Fitting an antibody to a helix-turn-helix protein

How does an antibody grip a surface where charged and oily side chains lie side by side? The target, an HTH iclR-type domain-containing protein from Thermococci, presents a helix bearing positive, negative, polar and aromatic groups, next to strands with hydrophobic side chains. A binder has to cover the oily parts without leaving buried polar groups short of partners.

Target sequence: MFGRRKDAVYKVLATKKRAVALQSLSAELETPAPAVFRTVKELESDGLVEVFYGQDKAAIMVRAKTIGDYI

Starting antibody Fv: VH: QVQLVQSGAEVKKPGASVKVSCKASGYTFTKYNMHWVRQAPGQGLEWMGRINPKTGYIKYAPRLQDRVTMTRDTSTSTVYMELSSLRSEDTAVYYCAREGRYDDDDGYGFDYWGQGTTVTVSS VL: DVVMTQSPLSLPVTLGQPASISCKSSQSFNAELLKEILNWFQQRPGQSPRRLIYKASNRYSGVPDRFSGSGSGTDFTLKISRVEAEDVGVYYCMQILMYPYTFGQGTRLEIK

In silico complex, binder last:
């Protein structure tokens, strides 16, 4: 039960191999943005994703971290 | 019971470094991220960064990233914050704080704080 | 950086009277998420901060029910229905939406 959303969110991000807007992630997962955001924050705390602003600070962008990011 | 116990007060000269420790007890150390927050005399709170004690992954506040180093020792359940090239404006009380990311509805925030470590930088 | 602006910065209150503290975010984009991560802290004289409110309106464990939080979007409020002597201290709102995490400037509550 716990972690099912984390796995689903992480799989989408890892598959994209690029940064994804939070709203796009919410839409793809058919899950409200606040719930996706909480899961993204858990993944960030675990060191599995990176969160940052988009170009104009209008979007929250998320990407899966690679092995190189850990170094 | 959750406790965060910090090292004692420090007096330093400009240009020196300081290393503050925060020893955790009463919970599984590796399950919770640890943050450092400082407070200059009579001033507000400033977030300095976060460390994941399981992985060692760190996020630093950009303003401090060239001077701050955070580490942890899982065998002693201790996190450390080192600030180099000290300036008088680094005089502050330094706090460690545990991130409550736990379970469902509590939201993220700092649920336990260390007692604070006073660092005084003076010539 | 997201700026959290509190008002007032100094709040003298008569014992037993209500108090109200405002916190406003400079982050207008993604404001619908701020409620999920908006925290309030209390710092009593000579003590470390303690968590009062999470998710804008939820009291943390052990917090008296005279404390309440409200707000949405960019505007948030902490209220104390009847101020007691033990409520003296500085109150901070905090956002954990985006790095770096930031606090409001603090509101110093005093009994007059």
């Amino acid at each position: 039960m716990f972690g099912r959303r984390k796995d689903a969110v992480y799989k989408v991000l890892a598959t994209k191999k690029r940064a994804v807007a939070l709203q796009s992630l919410s839409a793809e997962l058919e899950t409200p943005a606040p719930a996706v955001f909480r899961t993204v924050k858990e993944l960030e705390s675990d060191g599995l994703v990176e969160v940052f602003y988009g170009q104009d600070k209008a979007a929250i962008m998320v990407r899966a971290k690679t092995i190189g990011d850990y170094i | 019971q959750v406790q965060l116990v910090q090292s004692g007060a420090e007096v330093k000269k400009p240009g020196a470094s300081v290393k503050v420790s925060c020893k955790a007890s009463g919970y599984t150390f590796t399950k919770y991220n640890m943050h450092w927050v400082r407070q200059a005399p009579g001033q507000g709170l400033e977030w300095m960064g976060r460390i994941n004690p399981k992985t060692g992954y760190i996020k630093y506040a950009p303003r401090l990233q060239d001077r701050v180093t955070m580490t942890r020792d899982t065998s002693t359940s201790t996190v450390y914050m080192e600030l180099s090239s000290l300036r008088s404006e680094d005089t502050a009380v330094y706090y460690c704080a545990r991130e409550g990311r736990y379970d469902d509805d509590d939201g993220y925030g700092f649920d336990y704080w260390g007692q604070g470590t006073t660092v005084t930088v003076s010539s | 950086d997201v700026v959290m602006t509190q008002s007032p910065l100094s709040l003298p209150v008569t014992l037993g009277q209500p108090a109200s503290i405002s916190c406003k975010s400079s982050q207008s984009f993604n404001a619908e998420l701020l409620k999920e991560i908006l925290n309030w802290f209390q710092q009593r004289p000579g003590q470390s901060p303690r968590r009062l409110i999470y998710k804008a309106s939820n009291r943390y464990s052990g917090v008296p029910d005279r404390f309440s939080g409200s707000g949405s979007g960019t505007d948030f409020t902490l209220k104390i229905s009847r101020v007691e002597a033990e409520d003296v201290g500085v109150y901070y709102c905090m956002q954990i939406l985006m790095y770096p995490y930031t606090f409001g400037q603090g509101t110093r509550l005093e009994i007059k």

All structures here are predictions, and all binding changes are computed from them rather than measured. Numbering is sequential along each chain. Antibody residues are marked heavy-chain or light-chain, and each design is made from, and compared with, the best design so far.

What does heavy-chain N33H do in CDR-H1?

Result: Predicted affinity is about unchanged. The asparagine packs against target S45 and hydrogen-bonds to its side chain and backbone, whereas histidine only grazes target E44 and S45. Light-chain I96 also loses its backbone bond to target K41. These losses carry no evident cost, and the starting design stays.

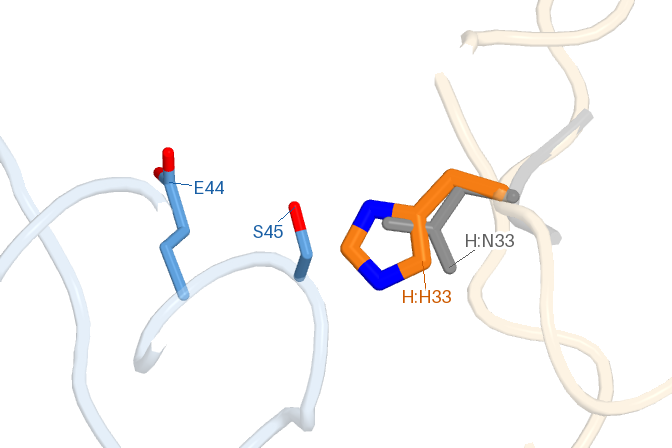
Heavy-chain N33H by target E44 and S45, with the old binder overlaid on the new pose (old side chain gray, new orange, target residues blue). Here and below, any dashes link polar atoms that lie close in one sampled model; the text follows the consensus of the predictions, so the two can differ.

What if tyrosines in CDR-H2 and CDR-L3 are replaced, through heavy-chain Y57L and light-chain Y99N?

Result: The pair is computed to be neutral and is not kept. Leucine rests on target G47 and Y70 as tyrosine does, suggesting that this contact needs no ring. The shorter asparagine gives up the packing against target E44, and light-chain Y101 loses its hydrogen bond to target K41.

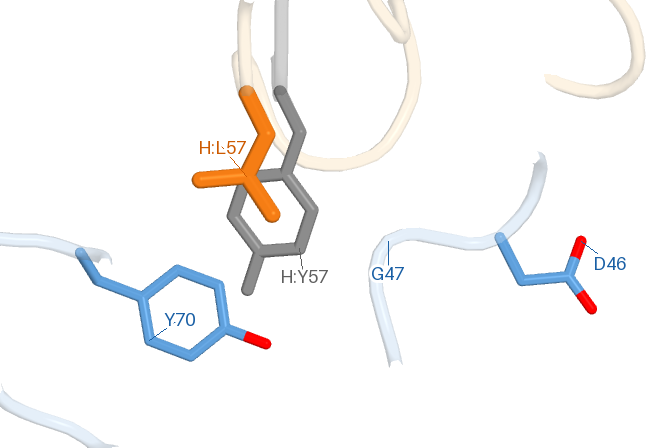
Heavy-chain Y57L with target D46, G47 and Y70.

How does the more hydrophobic light-chain N30M fare in CDR-L1?

Result: Predicted binding hardly moves, so asparagine stays. It lies against target I60, while the longer methionine reaches target Q23. Elsewhere, heavy-chain K59 gains a salt bridge to target E50 and heavy-chain N33 loses a hydrogen bond to target S45, among other shifts that may cancel.

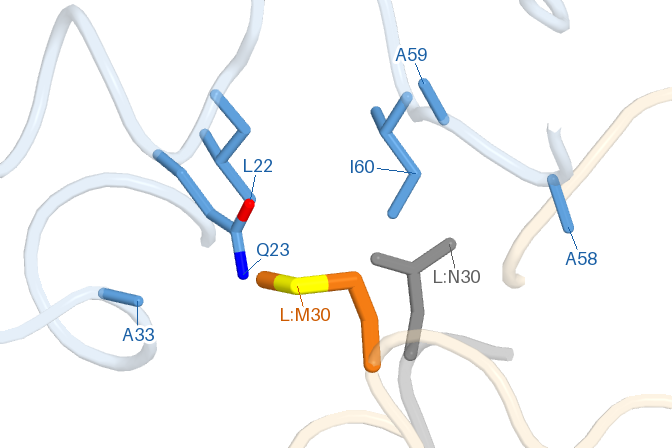
Light-chain N30M among target residues including Q23, A59 and I60.

What happens when light-chain M98F puts a ring into CDR-L3?

Result: The design is expected to bind about equally well, and methionine is retained. Its flexible chain spreads over target strand residues V51, F52 and Y53. The stiffer phenylalanine meets only Y53, which seems sufficient in this setting.

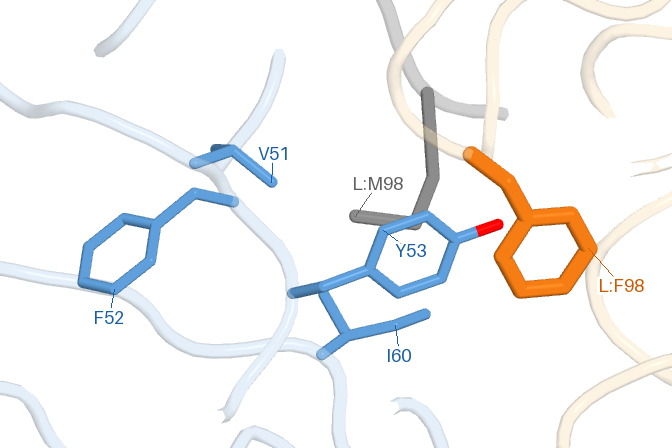
Light-chain M98F beside target V51, F52, Y53 and I60.

What comes of removing a negative charge from CDR-L1 with light-chain E36H?

Result: Predicted affinity increases, making this the best design so far. Both side chains touch target P34, but only glutamate forms a salt bridge with target R38, so the contacts do not explain the gain. One possibility is that the bridge does not repay the cost of stripping water from the charges.

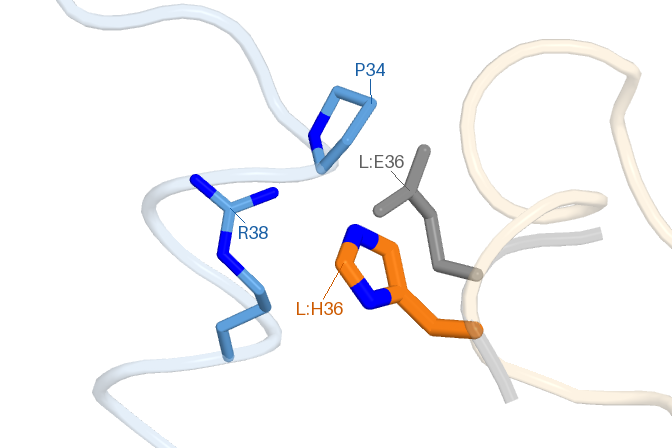
Light-chain E36H near target P34 and R38.

How do heavy-chain Y108H in CDR-H3 and light-chain Y99V act together?

Result: They are predicted to weaken binding and are dropped. The heavy-chain tyrosine now brushes target R38 and K41, and the light-chain tyrosine packs against and hydrogen-bonds to target E44. Neither smaller replacement holds a contact. Heavy-chain R50 and R101 also end up near target K41 and K6, respectively, so repulsion may add to the lost packing.

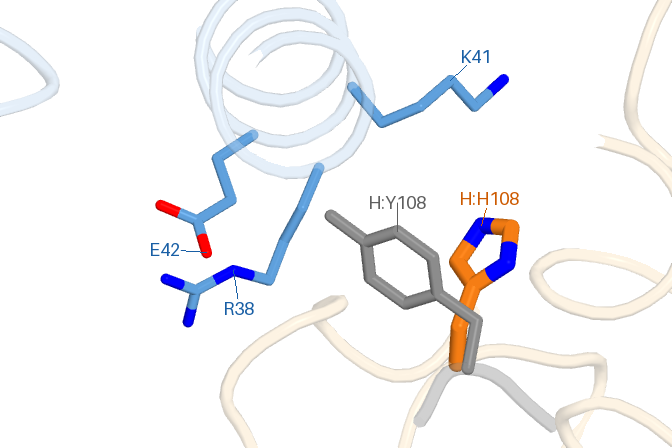
Heavy-chain Y108H with target R38, K41 and E42.

Does the more polar heavy-chain I58T in CDR-H2 make a difference?

Result: Computed binding is much the same, and isoleucine remains. Neither residue makes lasting contact with the target, which probably accounts for the indifference, although light-chain L33 picks up contact with target A33.

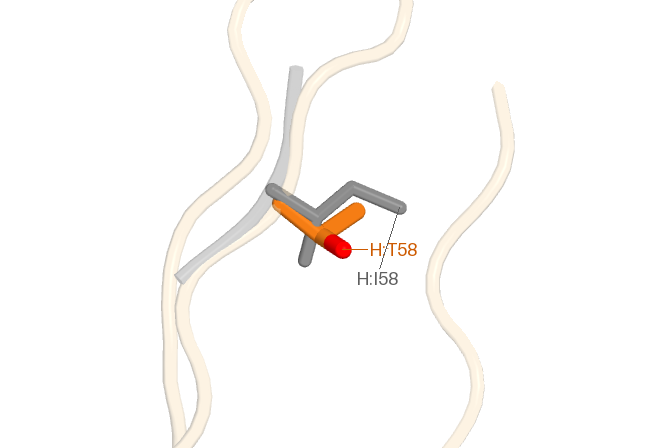
Heavy-chain I58T, with the old binder overlaid on the new pose and no target residue near enough to draw.

What follows from combining light-chain E32N in CDR-L1 with light-chain M98F?

Result: Predicted affinity decreases sharply, and both are discarded. Beforehand, the glutamate hydrogen-bonds to target Q23 and the methionine covers target V51, F52 and Y53. Afterward, the complex cannot be modelled reliably. Since phenylalanine alone is tolerated in the starting design, suspicion falls on losing the glutamate or on the combination.

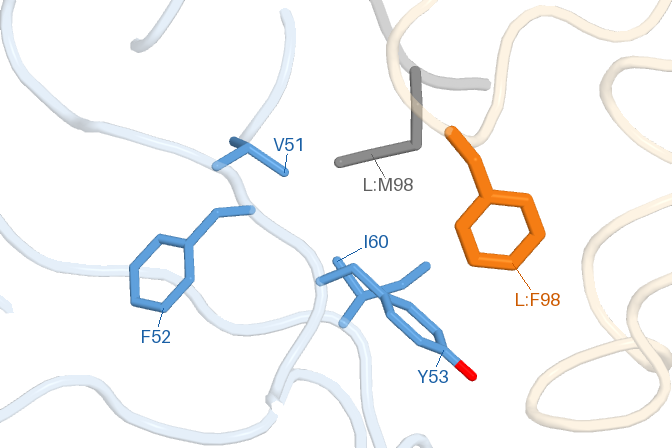
Light-chain M98F with target V51, F52, Y53 and I60.

Suppose CDR-H1 gains a tyrosine and CDR-H3 loses one: how do heavy-chain N33Y and Y102V fare?

Result: This is expected to be a weaker binder and is set aside. The new tyrosine touches target S45 without the asparagine's hydrogen bond. Valine loses the old tyrosine's packing on target R38 and E42 and its bond to the R38 backbone. Heavy-chain R50 and R101 also approach like charges, target K41 and R38. Either substitution could be responsible.

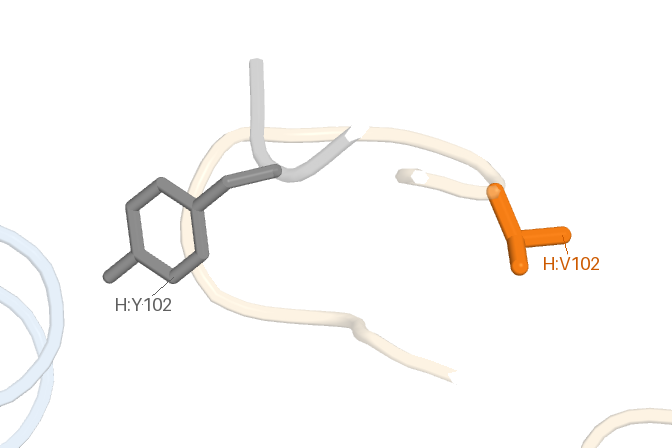
Heavy-chain Y102V, with the old binder overlaid on the new pose and no target residue within drawing range.

What is the effect of heavy-chain Y108G together with light-chain L33N in CDR-L1?

Result: The combination is computed to be unfavorable and is not adopted. Glycine gives up only glancing contact with target R38 and K41, though it may loosen the loop. Leucine sits on hydrophobic target L22, P34 and F37, while polar asparagine merely skims target A33. Losing that packing is a plausible cause, even with light-chain I37 now touching target F37, but the effects cannot be separated.

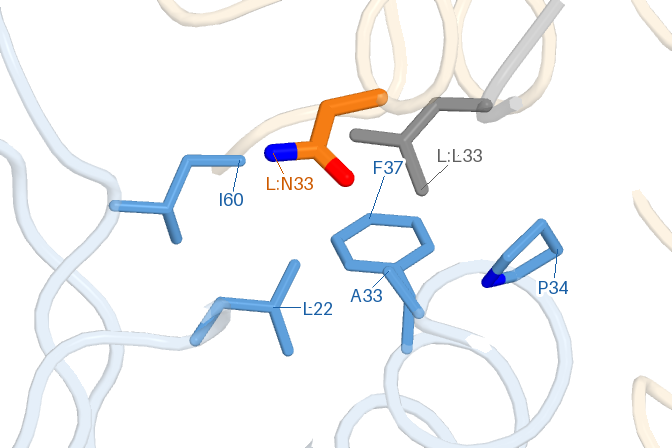
Light-chain L33N among target L22, A33, P34, F37 and I60.

What about heavy-chain Y102D paired with light-chain I37Y in CDR-L1?

Result: The pair is predicted to strengthen binding, and both carry forward. Aspartate trades the old tyrosine's backbone hydrogen bond and target E42 contact for a salt bridge with target R38, still packing against that arginine. Where isoleucine has no stable contact, the new tyrosine reaches target F37 and K41, whose ring and long carbon chain suit an aromatic partner. Both may contribute, while light-chain H36 loses touch with target P34.

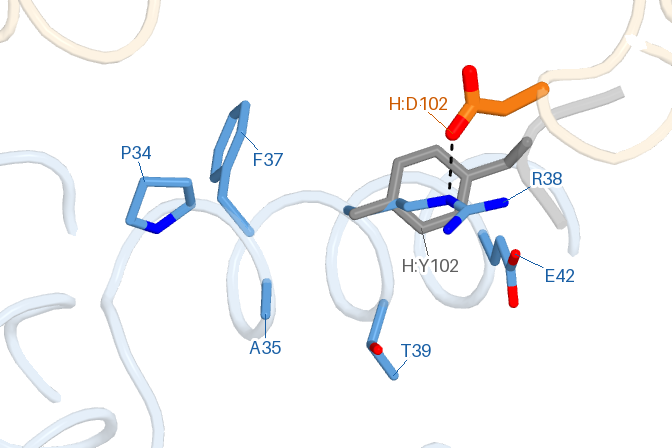
Heavy-chain Y102D by target residues including F37, R38 and E42.

How does this design respond to heavy-chain N33L and D102N?

Result: Predicted affinity holds about level, and neither is kept. Leucine replaces the hydrogen bond to target S45 with packing. The new asparagine stays against target R38 but has no charge for a salt bridge, suggesting that the bridge is dispensable here.

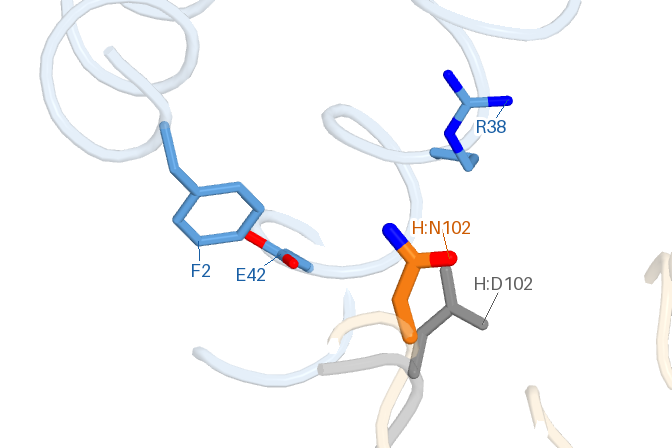
Heavy-chain D102N with target F2, R38 and E42.

What does heavy-chain N33F do on its own?

Result: It is computed to be strongly unfavorable, so asparagine and its hydrogen bond to target S45 stay. No dependable binding arrangement emerges for the variant. Because designs with histidine or leucine here hold level while the one with tyrosine falls back, the bulk of a six-membered ring is a likelier problem than the missing bond.

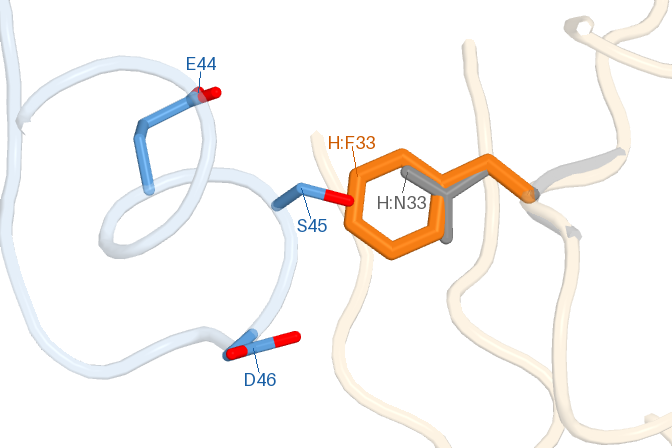
Heavy-chain N33F overlaid on the earlier design's pose, by target E44, S45 and D46.

What happens on adding negative charge through heavy-chain N33D and light-chain H36E?

Result: The design is expected to be a stronger binder and becomes the best design so far. Aspartate, similar in size to asparagine, keeps the hydrogen bond to target S45. Neither residue at light-chain 36 contacts the target consistently, so the contacts leave the gain unexplained. Reversing an earlier favorable substitution might point to aspartate as the contributor, but the surroundings have changed and neither is tested alone here.

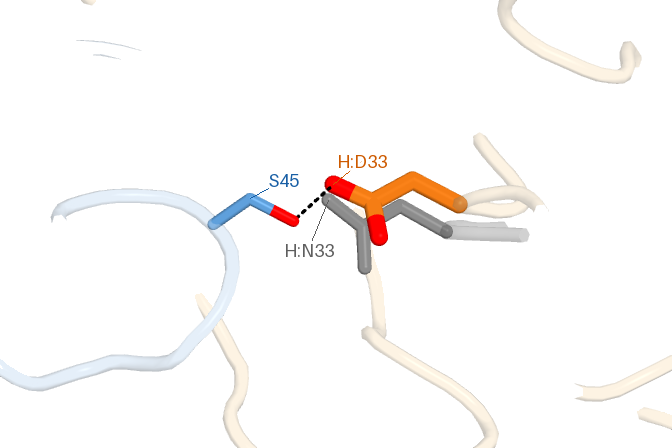
Heavy-chain N33D next to target S45.

Where do heavy-chain D102Q and light-chain Y101R, the latter in CDR-L3, lead?

Result: There is no clear change in predicted binding, and the pair is left out. Glutamine touches target R38 without the salt bridge, and arginine swaps a hydrogen bond to target K41 for a nearby like charge. In possible compensation, light-chain E36 forms a salt bridge with target R38, and the light-chain L97 backbone bonds to target K41.

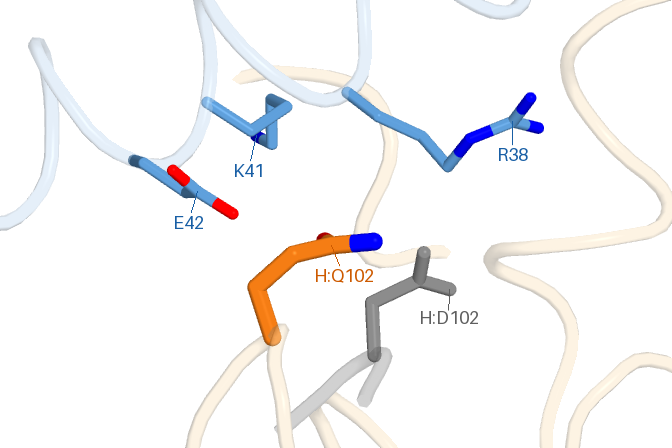
Heavy-chain D102Q near target R38, K41 and E42.

What if heavy-chain R50I makes a charged CDR-H2 position hydrophobic?

Result: The substitution is predicted to weaken binding greatly and is rejected. Arginine lies against target S45, hydrogen-bonding to both its backbone and its side chain. Isoleucine has neither that reach nor side-chain donors, which may be why the variant cannot be placed on the target with confidence.

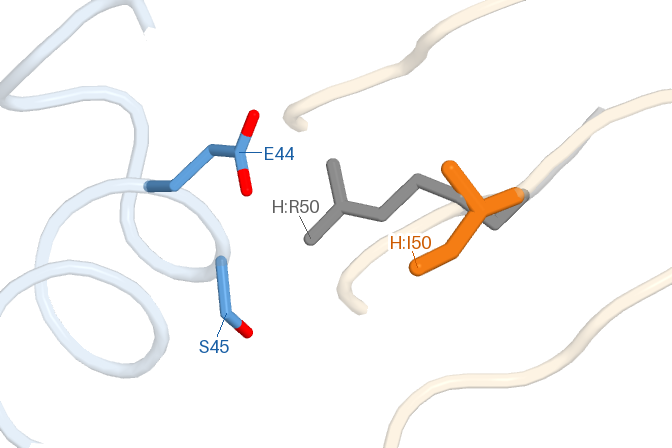
Heavy-chain R50I overlaid on the earlier design's pose, by target E44 and S45.

How does shrinking a CDR-L3 side chain with light-chain I96S turn out?

Result: It is computed to be favorable and is kept. The hydrogen bond to target K41 comes from this residue's backbone and survives the exchange. Light-chain E36 gains a salt bridge with target R38, perhaps because the small serine lets neighboring loops settle differently.

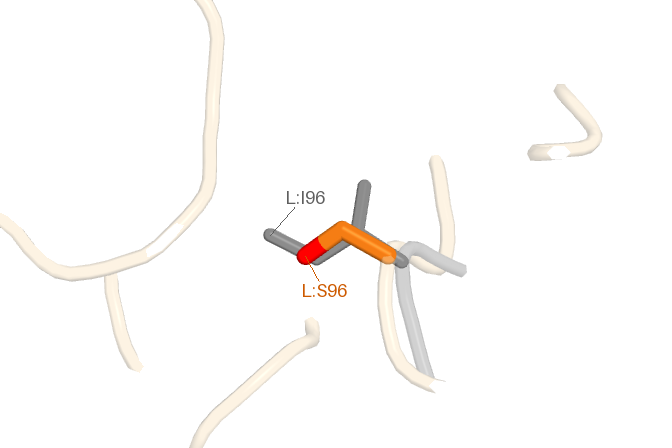
Light-chain I96S, with no target residue close enough to show.

This last design is the best overall, with a confidently modelled interface and much higher predicted affinity than the start. It carries heavy-chain N33D and Y102D and light-chain I37Y and I96S, with light-chain 36 back at glutamate.

Final sequences: VH: QVQLVQSGAEVKKPGASVKVSCKASGYTFTKYDMHWVRQAPGQGLEWMGRINPKTGYIKYAPRLQDRVTMTRDTSTSTVYMELSSLRSEDTAVYYCAREGRDDDDDGYGFDYWGQGTTVTVSS VL: DVVMTQSPLSLPVTLGQPASISCKSSQSFNAELLKEYLNWFQQRPGQSPRRLIYKASNRYSGVPDRFSGSGSGTDFTLKISRVEAEDVGVYYCMQSLMYPYTFGQGTRLEIK

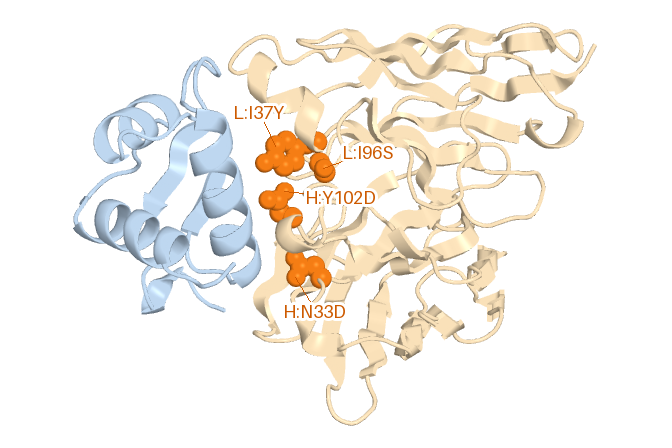
The final complex, with the target pale blue, the antibody pale orange and side chains that differ from the start as orange spheres.

What, then, does this target want? Around target S45, the predictions favor hydrogen-bonding side chains: heavy-chain D33, R50 and N52. Near target R38 they favor the acidic heavy-chain D102 and light-chain E36, although no particular salt bridge appears essential, and in the final complex only the glutamate forms one. Target K41 is met by the rings of light-chain Y37 and heavy-chain Y108, with hydrogen bonds from light-chain Y101 and the backbone of a small light-chain S96.

For the oily surfaces, the favored design places light-chain L33, Y37 and L97 around target F37, and light-chain F29 and M98 against target Y53 and I60. The predictions argue most clearly against phenylalanine at heavy-chain 33 and isoleucine at heavy-chain 50. With less certainty, since the evidence comes from paired substitutions, they also discourage shortening light-chain E32, making light-chain L33 polar or shrinking heavy-chain Y108.